The target is a DUF4351 domain-containing protein from Clostridiaceae.

Target sequence: MTTRDINEIIDKIENTYPEGSEVAMTLAEKLRQEGIEKGIEKGIEKGREEGETKALIKTAIKLLTRKFGILPEELKMKISKLDTTTLEVIIEGILDYKSLEDVKKYIQ

Starting nanobody, numbered sequentially along its chain: QVQLQESGGGLVQAGGSLRLSCAASGSVNIILIAGWYRQAPGKQRELVAHSRLHRPPTYADSVKGRFTISRDNAKNTVYLQMNSLKPEDTAVYYCNARILIIGGGSQDYWGQGTQVTVSS

Predicted complex (target, then binder):
Amino acid sequence: MTTRDINEIIDKIENTYPEGSEVAMTLAEKLRQEGIEKGIEKGIEKGREEGETKALIKTAIKLLTRKFGILPEELKMKISKLDTTTLEVIIEGILDYKSLEDVKKYIQ
Amino acid sequence: QVQLQESGGGLVQAGGSLRLSCAASGSVNIILIAGWYRQAPGKQRELVAHSRLHRPPTYADSVKGRFTISRDNAKNTVYLQMNSLKPEDTAVYYCNARILIIGGGSQDYWGQGTQVTVSS
Repeated sequence: MTTRDINEIIDKIENTYPEGSEVAMTLAEKLRQEGIEKGIEKGIEKGREEGETKALIKTAIKLLTRKFGILPEELKMKISKLDTTTLEVIIEGILDYKSLEDVKKYIQ
Repeated sequence: QVQLQESGGGLVQAGGSLRLSCAASGSVNIILIAGWYRQAPGKQRELVAHSRLHRPPTYADSVKGRFTISRDNAKNTVYLQMNSLKPEDTAVYYCNARILIIGGGSQDYWGQGTQVTVSS
């Protein structure tokens, strides 16, 4: 997964979840500037540099929390046990997920 | 235990079409990544098409516009639609997949291959 891929995910999230016209657009830009995009990029890069799984776990939980709110502790524990490839696929799929039920499919 | 089984190969005239199928059976939870590779006699195996679950597919330049990879996740099956076939497409075609196992992690699997022969 490349930095360009993460930027595409962030852009889609920002375009998909506006809350009021001008406030939602300003919030999306501010969240990008305040480091959500940088946090995703840094998490993916650190995962590549340091054995990747821990950084990807942190990134997946962070993005899912942003989209769906506070995650149940059991779900976070199960996500933390997933391998690198599965975590990357989950992160790539966040734009498509409609609820946490879509994520629970990965932890059967 | 997971197995991949290819089907749909055969003999076809240049300009014709074939659809390859790759069915995954066993403890399959999710096919995370799938690909089609091919190997002609005396040549190295080469990537033809590659699909990650949430990403657009990618293709070798030699097949772009003619081949389409797709999948049916409910059936755990991956397809390769091959149109406008040329004699240089003649090869054994192999399915490869990274599969998340029910109750486990993910692993790579290969099928046994299916022969595609395109006559001029």

Every structure here is computed, and every effect reflects a model's assessment of the interface rather than a measurement.

Round 1 makes N29V in the binder's CDR1, where the asparagine hydrogen-bonds to the backbone of target K105. With this edit, the binder is predicted to bind less strongly, so the starting design remains the parent. V29 rests against target Q108, while binder I30 loses target K105 and binder G103 loses its backbone bond to Q108. The asparagine's hydrogen bond probably helps hold the target's C-terminal end in place.

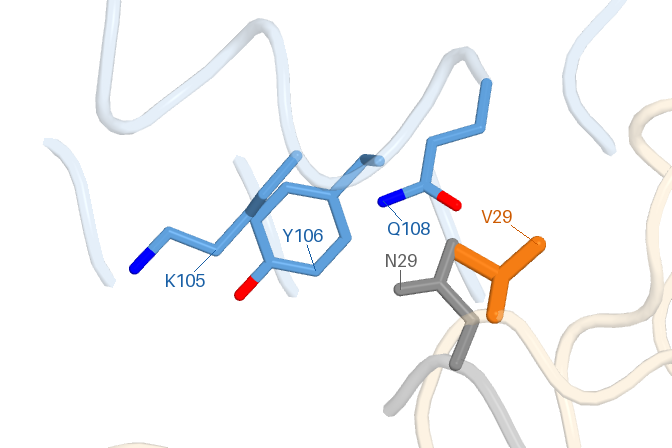
N29V beside target K105, Y106 and Q108, with the old side chain in gray, the new one in orange and target residues in blue. Dashes in these pictures mark polar contacts in a single prediction; the text counts only contacts that most of the models share.

Round 2 pairs N29T, at that same K105 contact, with L100Y in CDR3, where the leucine lies against target T86 and Y106. According to the prediction, this variant binds far worse than the parent. Y100 keeps both neighbors and bonds to the Y106 backbone, but T29 only grazes K105. Binder L32 loses Y106, and the G103 bond disappears again. Either edit could be responsible.

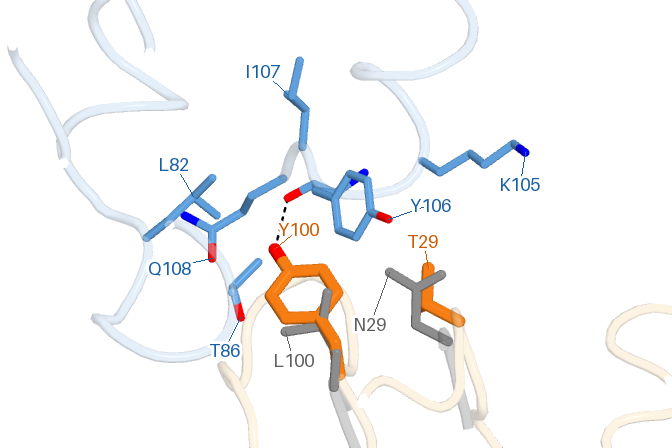
L100Y and N29T with target T86, K105, Y106 and Q108.

Round 3 combines L100I and S106P in CDR3. The leucine touches target T86 and Y106, and the serine hydrogen-bonds to target D83 through both backbone and side chain. As I read the prediction, the pair is a large loss for binding. The model cannot place the binder reliably. Proline has neither a backbone NH nor a hydroxyl to offer D83, a plausible cause, though L100I may contribute.

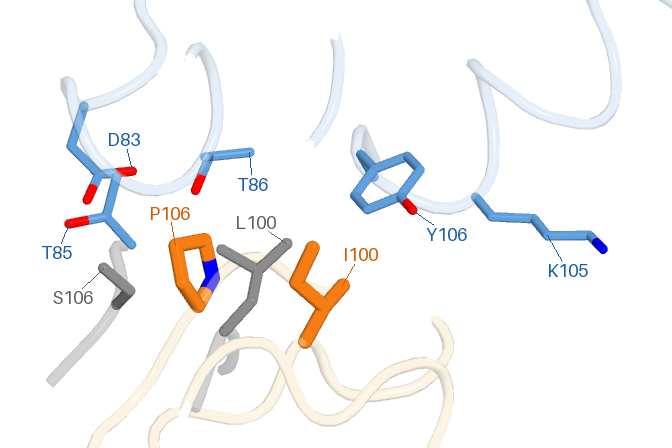
S106P and L100I with target D83, T86 and Y106.

Round 4 tries R98N and S106Y, replacing a CDR3 arginine that leans on target T85 and the serine bonded to target D83. What these edits produce in the model is much weaker binding. No dependable arrangement emerges, so contacts cannot show which edit does the damage.

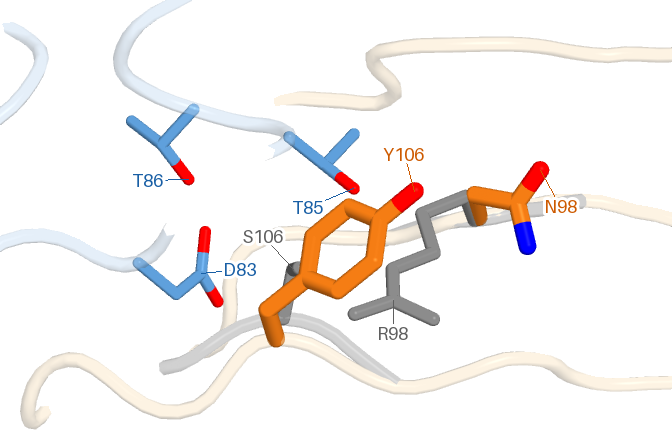
S106Y and R98N overlaid on the parent's pose, near target D83, T85 and T86.

Round 5 changes only the partner of target D83, with S106W. In this model, the edit appears to leave the binder worse at binding. W106 touches target T85 and hydrogen-bonds to T86, but gives up D83. Other contacts shuffle: binder L32 loses target T86 and Y106, and binder R52 loses target E88. New contacts with target E92, D96 and Q108 apparently fail to compensate.

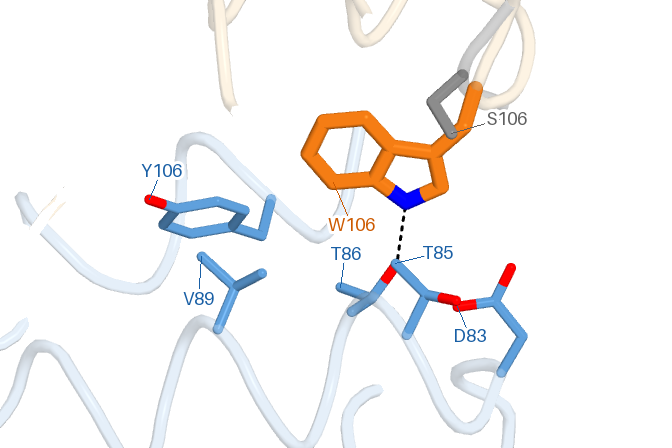
S106W near target D83, T85 and T86, with the parent overlaid on the variant's pose.

Round 6 makes I30L in CDR1, where the isoleucine sits against target K105 and Y106, along with R98P beside target T85. If the binder carries both, it is expected to bind far less strongly. L30 retains only Y106, while P98 still reaches T85. CDR2 also loses contacts with target E88 and V89, suggesting that the edits disturb how the neighboring loops sit.

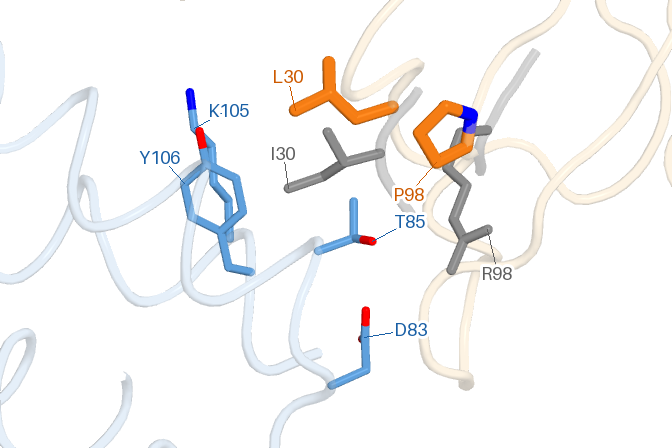
I30L and R98P with target T85, K105 and Y106.

Round 7 tests R52A and G103S. R52, in CDR2, forms salt bridges with target E88 and E92, and G103, in CDR3, bonds backbone to backbone with target Q108. The prediction has this variant binding worse than the parent. Neither new residue keeps a stable contact, although binder R55 gains a salt bridge to E92. Losing either the charge pairing or the backbone bond could explain the decline.

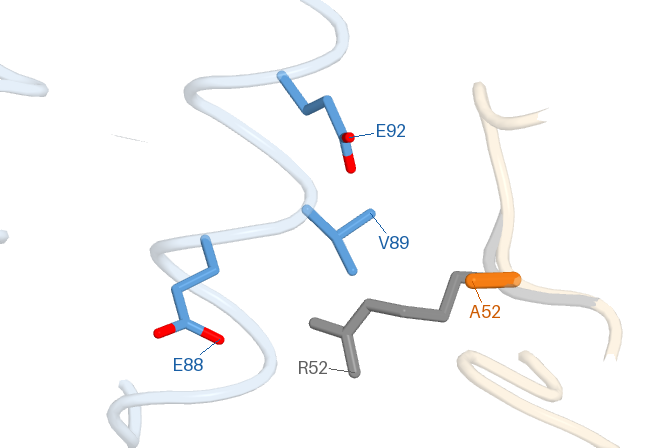
R52A with target E88, V89 and E92.

Round 8 brings L32Y and H54L. In CDR1, L32 nestles among target T85, T86, V89 and Y106. In CDR2, H54 lies on target V89, E92 and G93 and hydrogen-bonds to D96 and Y106. The way I see it, the pair is a heavy loss for predicted binding. The binder's placement becomes uncertain. Tyrosine may crowd its site, and leucine cannot make histidine's side-chain hydrogen bonds, but these effects are not separated.

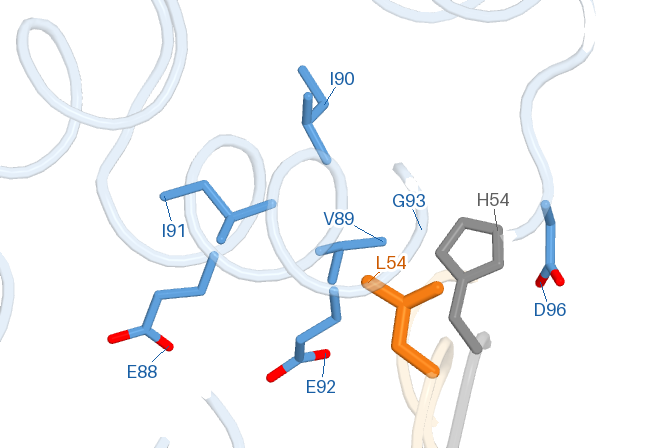
H54L overlaid on the parent's pose, near target V89, E92, G93 and D96.

Round 9 makes I30F alone, at the contact with target K105 and Y106. What I30F produces is weaker predicted binding. The ring keeps both neighbors, and binder L53 even gains a contact with Y106, so the contacts do not explain the result.

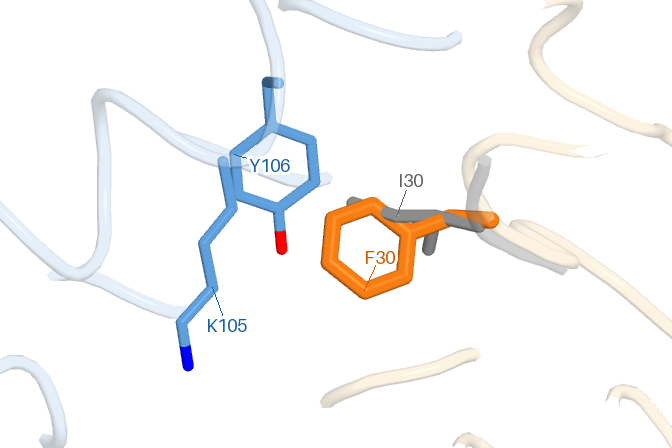
I30F beside target K105 and Y106.

Round 10 joins R55F in CDR2 with S106L. The arginine forms a salt bridge with target E8 and touches E92, while the serine holds target D83. In this model, the edits seem to leave a much poorer binder. No trustworthy pose is available to inspect, though both edits put hydrophobic groups where polar ones had paired with acids, which is likely unfavorable.

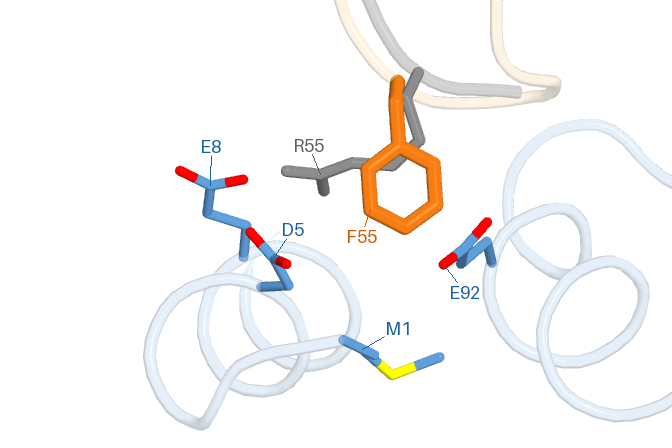
R55F overlaid on the parent's pose, near target M1, D5, E8 and E92.

Round 11 makes L32V, shortening the side chain that meets target T85, T86, V89 and Y106. Edited this way, the binder is predicted to bind far less strongly. V32 reaches only T85 and V89. Binder I30 also loses target K105, while binder R98 gains a hydrogen bond to T85. Both residues are hydrophobic, so leucine's extra reach across this patch is probably what matters.

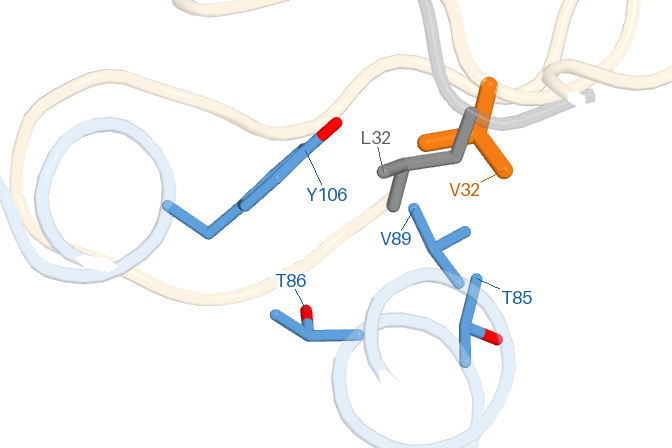
L32V among target T85, T86, V89 and Y106.

Round 12 makes S106T, adding a methyl group to the residue bonded to target D83. According to the prediction, the variant binds far worse than the parent. Its position on the target is unresolved. Threonine keeps a hydroxyl, so that group alone seems insufficient, and branching next to the backbone may spoil the geometry of the bonds to D83.

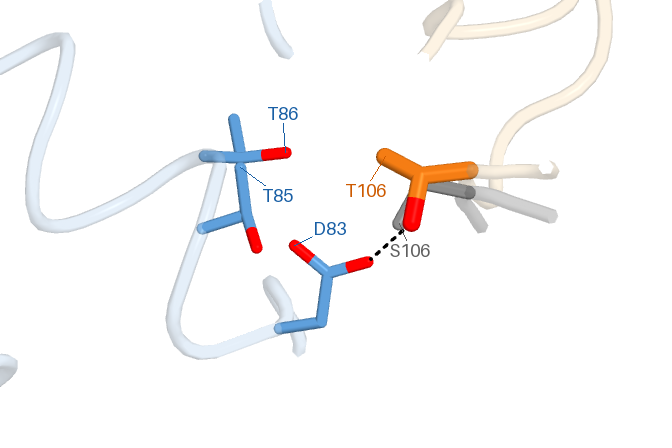
S106T with target D83, T85 and T86.

Round 13 combines R52Y, at the salt bridges to target E88 and E92, with S106H, at the bonds to target D83. I read the computed result as a major loss for binding. The model finds no convincing placement. Tyrosine lacks arginine's charge and histidine may not reproduce serine's bonding geometry, so both are suspects.

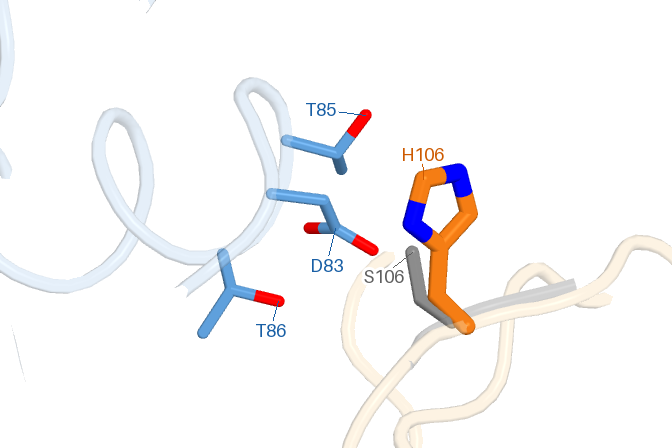
S106H overlaid on the parent's pose, near target D83, T85 and T86.

Round 14 tries I30Y and R98I, replacing the isoleucine against target K105 and Y106 and the arginine against target T85. What the pair yields is much weaker modelled binding. The binder adopts a different pose, with Y30 touching and hydrogen-bonding to target E88 and I98 against target L63. The move suggests that the original arrangement accommodates this pair poorly.

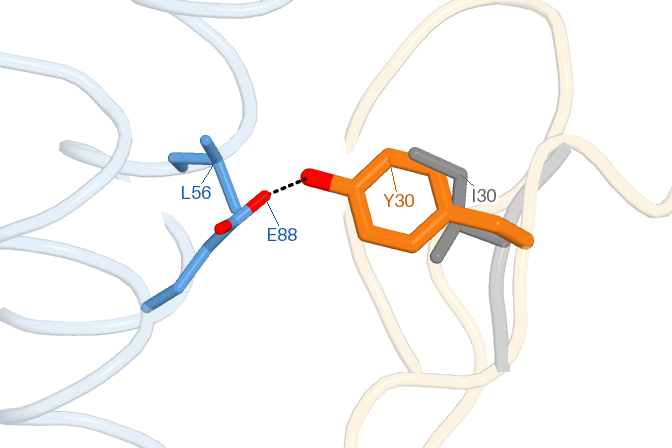
I30Y near target L56 and E88, with the parent overlaid on the variant's pose.

Round 15 couples R98I, beside target T85, with L100F, where the leucine meets target T86 and Y106. In this model, the binder appears far worse at binding. Its pose is too uncertain to assign contacts. A branched residue and a larger ring might reshape CDR3, but that is conjecture.

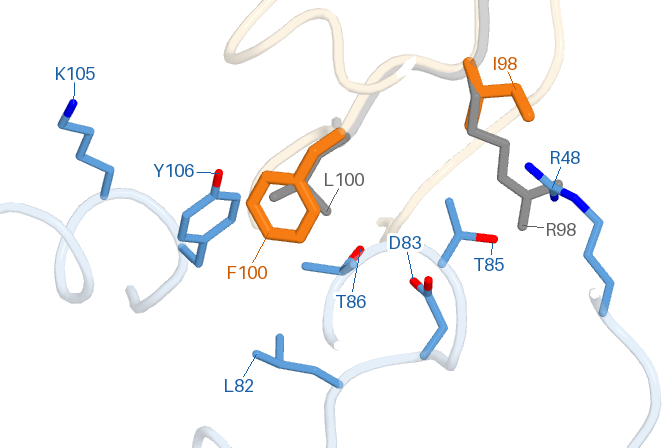
L100F and R98I with target D83, T85, T86 and Y106.

Round 16 makes R98Q and G105P in CDR3. The arginine leans on target T85, and the glycine only brushes target D83. If the binder takes these edits, it is predicted to bind more strongly, and this variant becomes the parent. Q98 stays against T85 and adds a hydrogen bond to it, P105 settles against D83, and binder H54 gains a contact with target Y97. The added bond, the fuller packing or a stiffer loop could each help, and neither edit is tested alone.

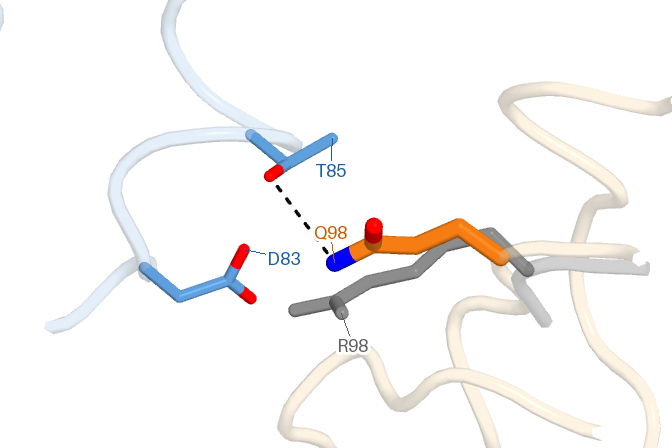
R98Q beside target D83 and T85.

Round 17 applies Q98G and S106L to the new parent, at the residues hydrogen-bonded to target T85 and D83, respectively. By the prediction, this variant binds far worse than the parent, and it is dropped. The model offers no reliable complex. Neither replacement can form side-chain hydrogen bonds, which may leave CDR3 poorly anchored.

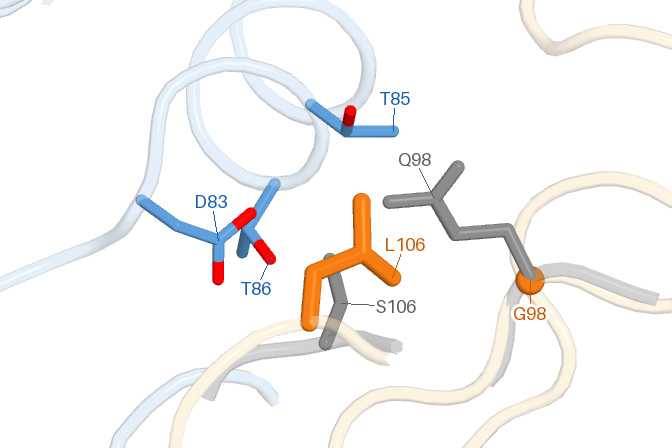
S106L and Q98G overlaid on the parent's pose, near target D83, T85 and T86.

Round 18 makes P105I, where the proline rests on target D83. The way I see it, P105I is a gain for predicted binding, and it is kept. I105 also rests on D83, while binder H54 loses a hydrogen bond to target Y97, so the contacts offer no clear explanation. Proline's rigidity seems unnecessary here, and isoleucine may simply fit the surface better.

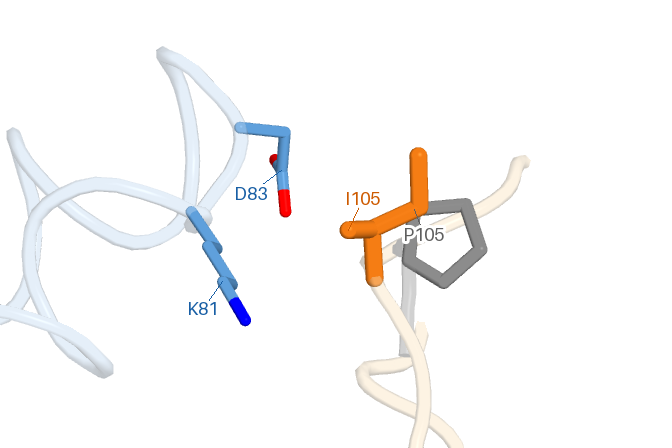
P105I near target K81 and D83, with the parent overlaid on the variant's pose.

The best design overall carries R98Q and G105I relative to the start. It is predicted to bind far better than the starting nanobody, with moderate confidence in the modelled interface.

Final sequence: QVQLQESGGGLVQAGGSLRLSCAASGSVNIILIAGWYRQAPGKQRELVAHSRLHRPPTYADSVKGRFTISRDNAKNTVYLQMNSLKPEDTAVYYCNAQILIIGGISQDYWGQGTQVTVSS

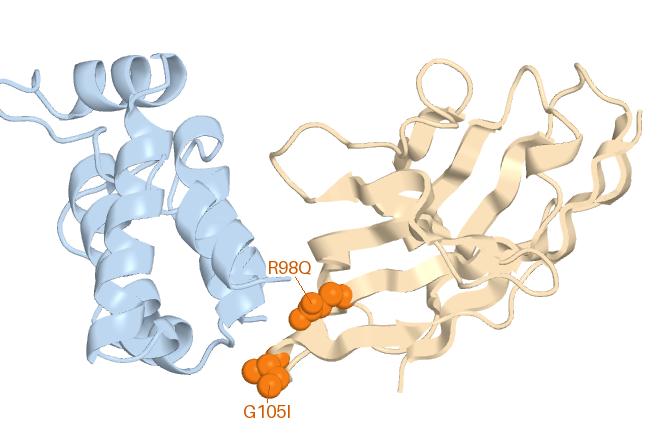
The whole final complex, with the target in pale blue, the binder in pale orange and the side chains from R98Q and G105I as orange spheres.

The predictions favor a binder that covers the target's helical face from T85 to G93 while holding D83 and the C-terminal residues K105, Y106 and Q108. In CDR3, they favor glutamine at 98 to hydrogen-bond with target T85, together with isoleucine at 105 against target D83. Serine is preferred at binder position 106, where it bonds to D83 through backbone and side chain. Every variant that replaces it fares worse, even with threonine as the sole edit.

In CDR1, single edits support asparagine at 29 for the target K105 backbone, isoleucine over phenylalanine at 30, and leucine at 32 to span target T85, T86, V89 and Y106. Binder R52 supplies positive charge to target E88 and E92, H54 combines packing with a hydrogen bond to target Y106, L100 covers target T86 and Y106, and G103 pairs with the target Q108 backbone. These four look worth keeping, though the evidence comes only from paired edits. The role of binder R55 is less clear, since it ends up near the like charge of target K12.

The predictions argue against shortening L32, disturbing S106, trading polar contacts for hydrophobic side chains, or introducing aromatic rings at the contact positions tried. They favor keeping the existing anchors and refining the CDR3 side chains around target D83 and T85.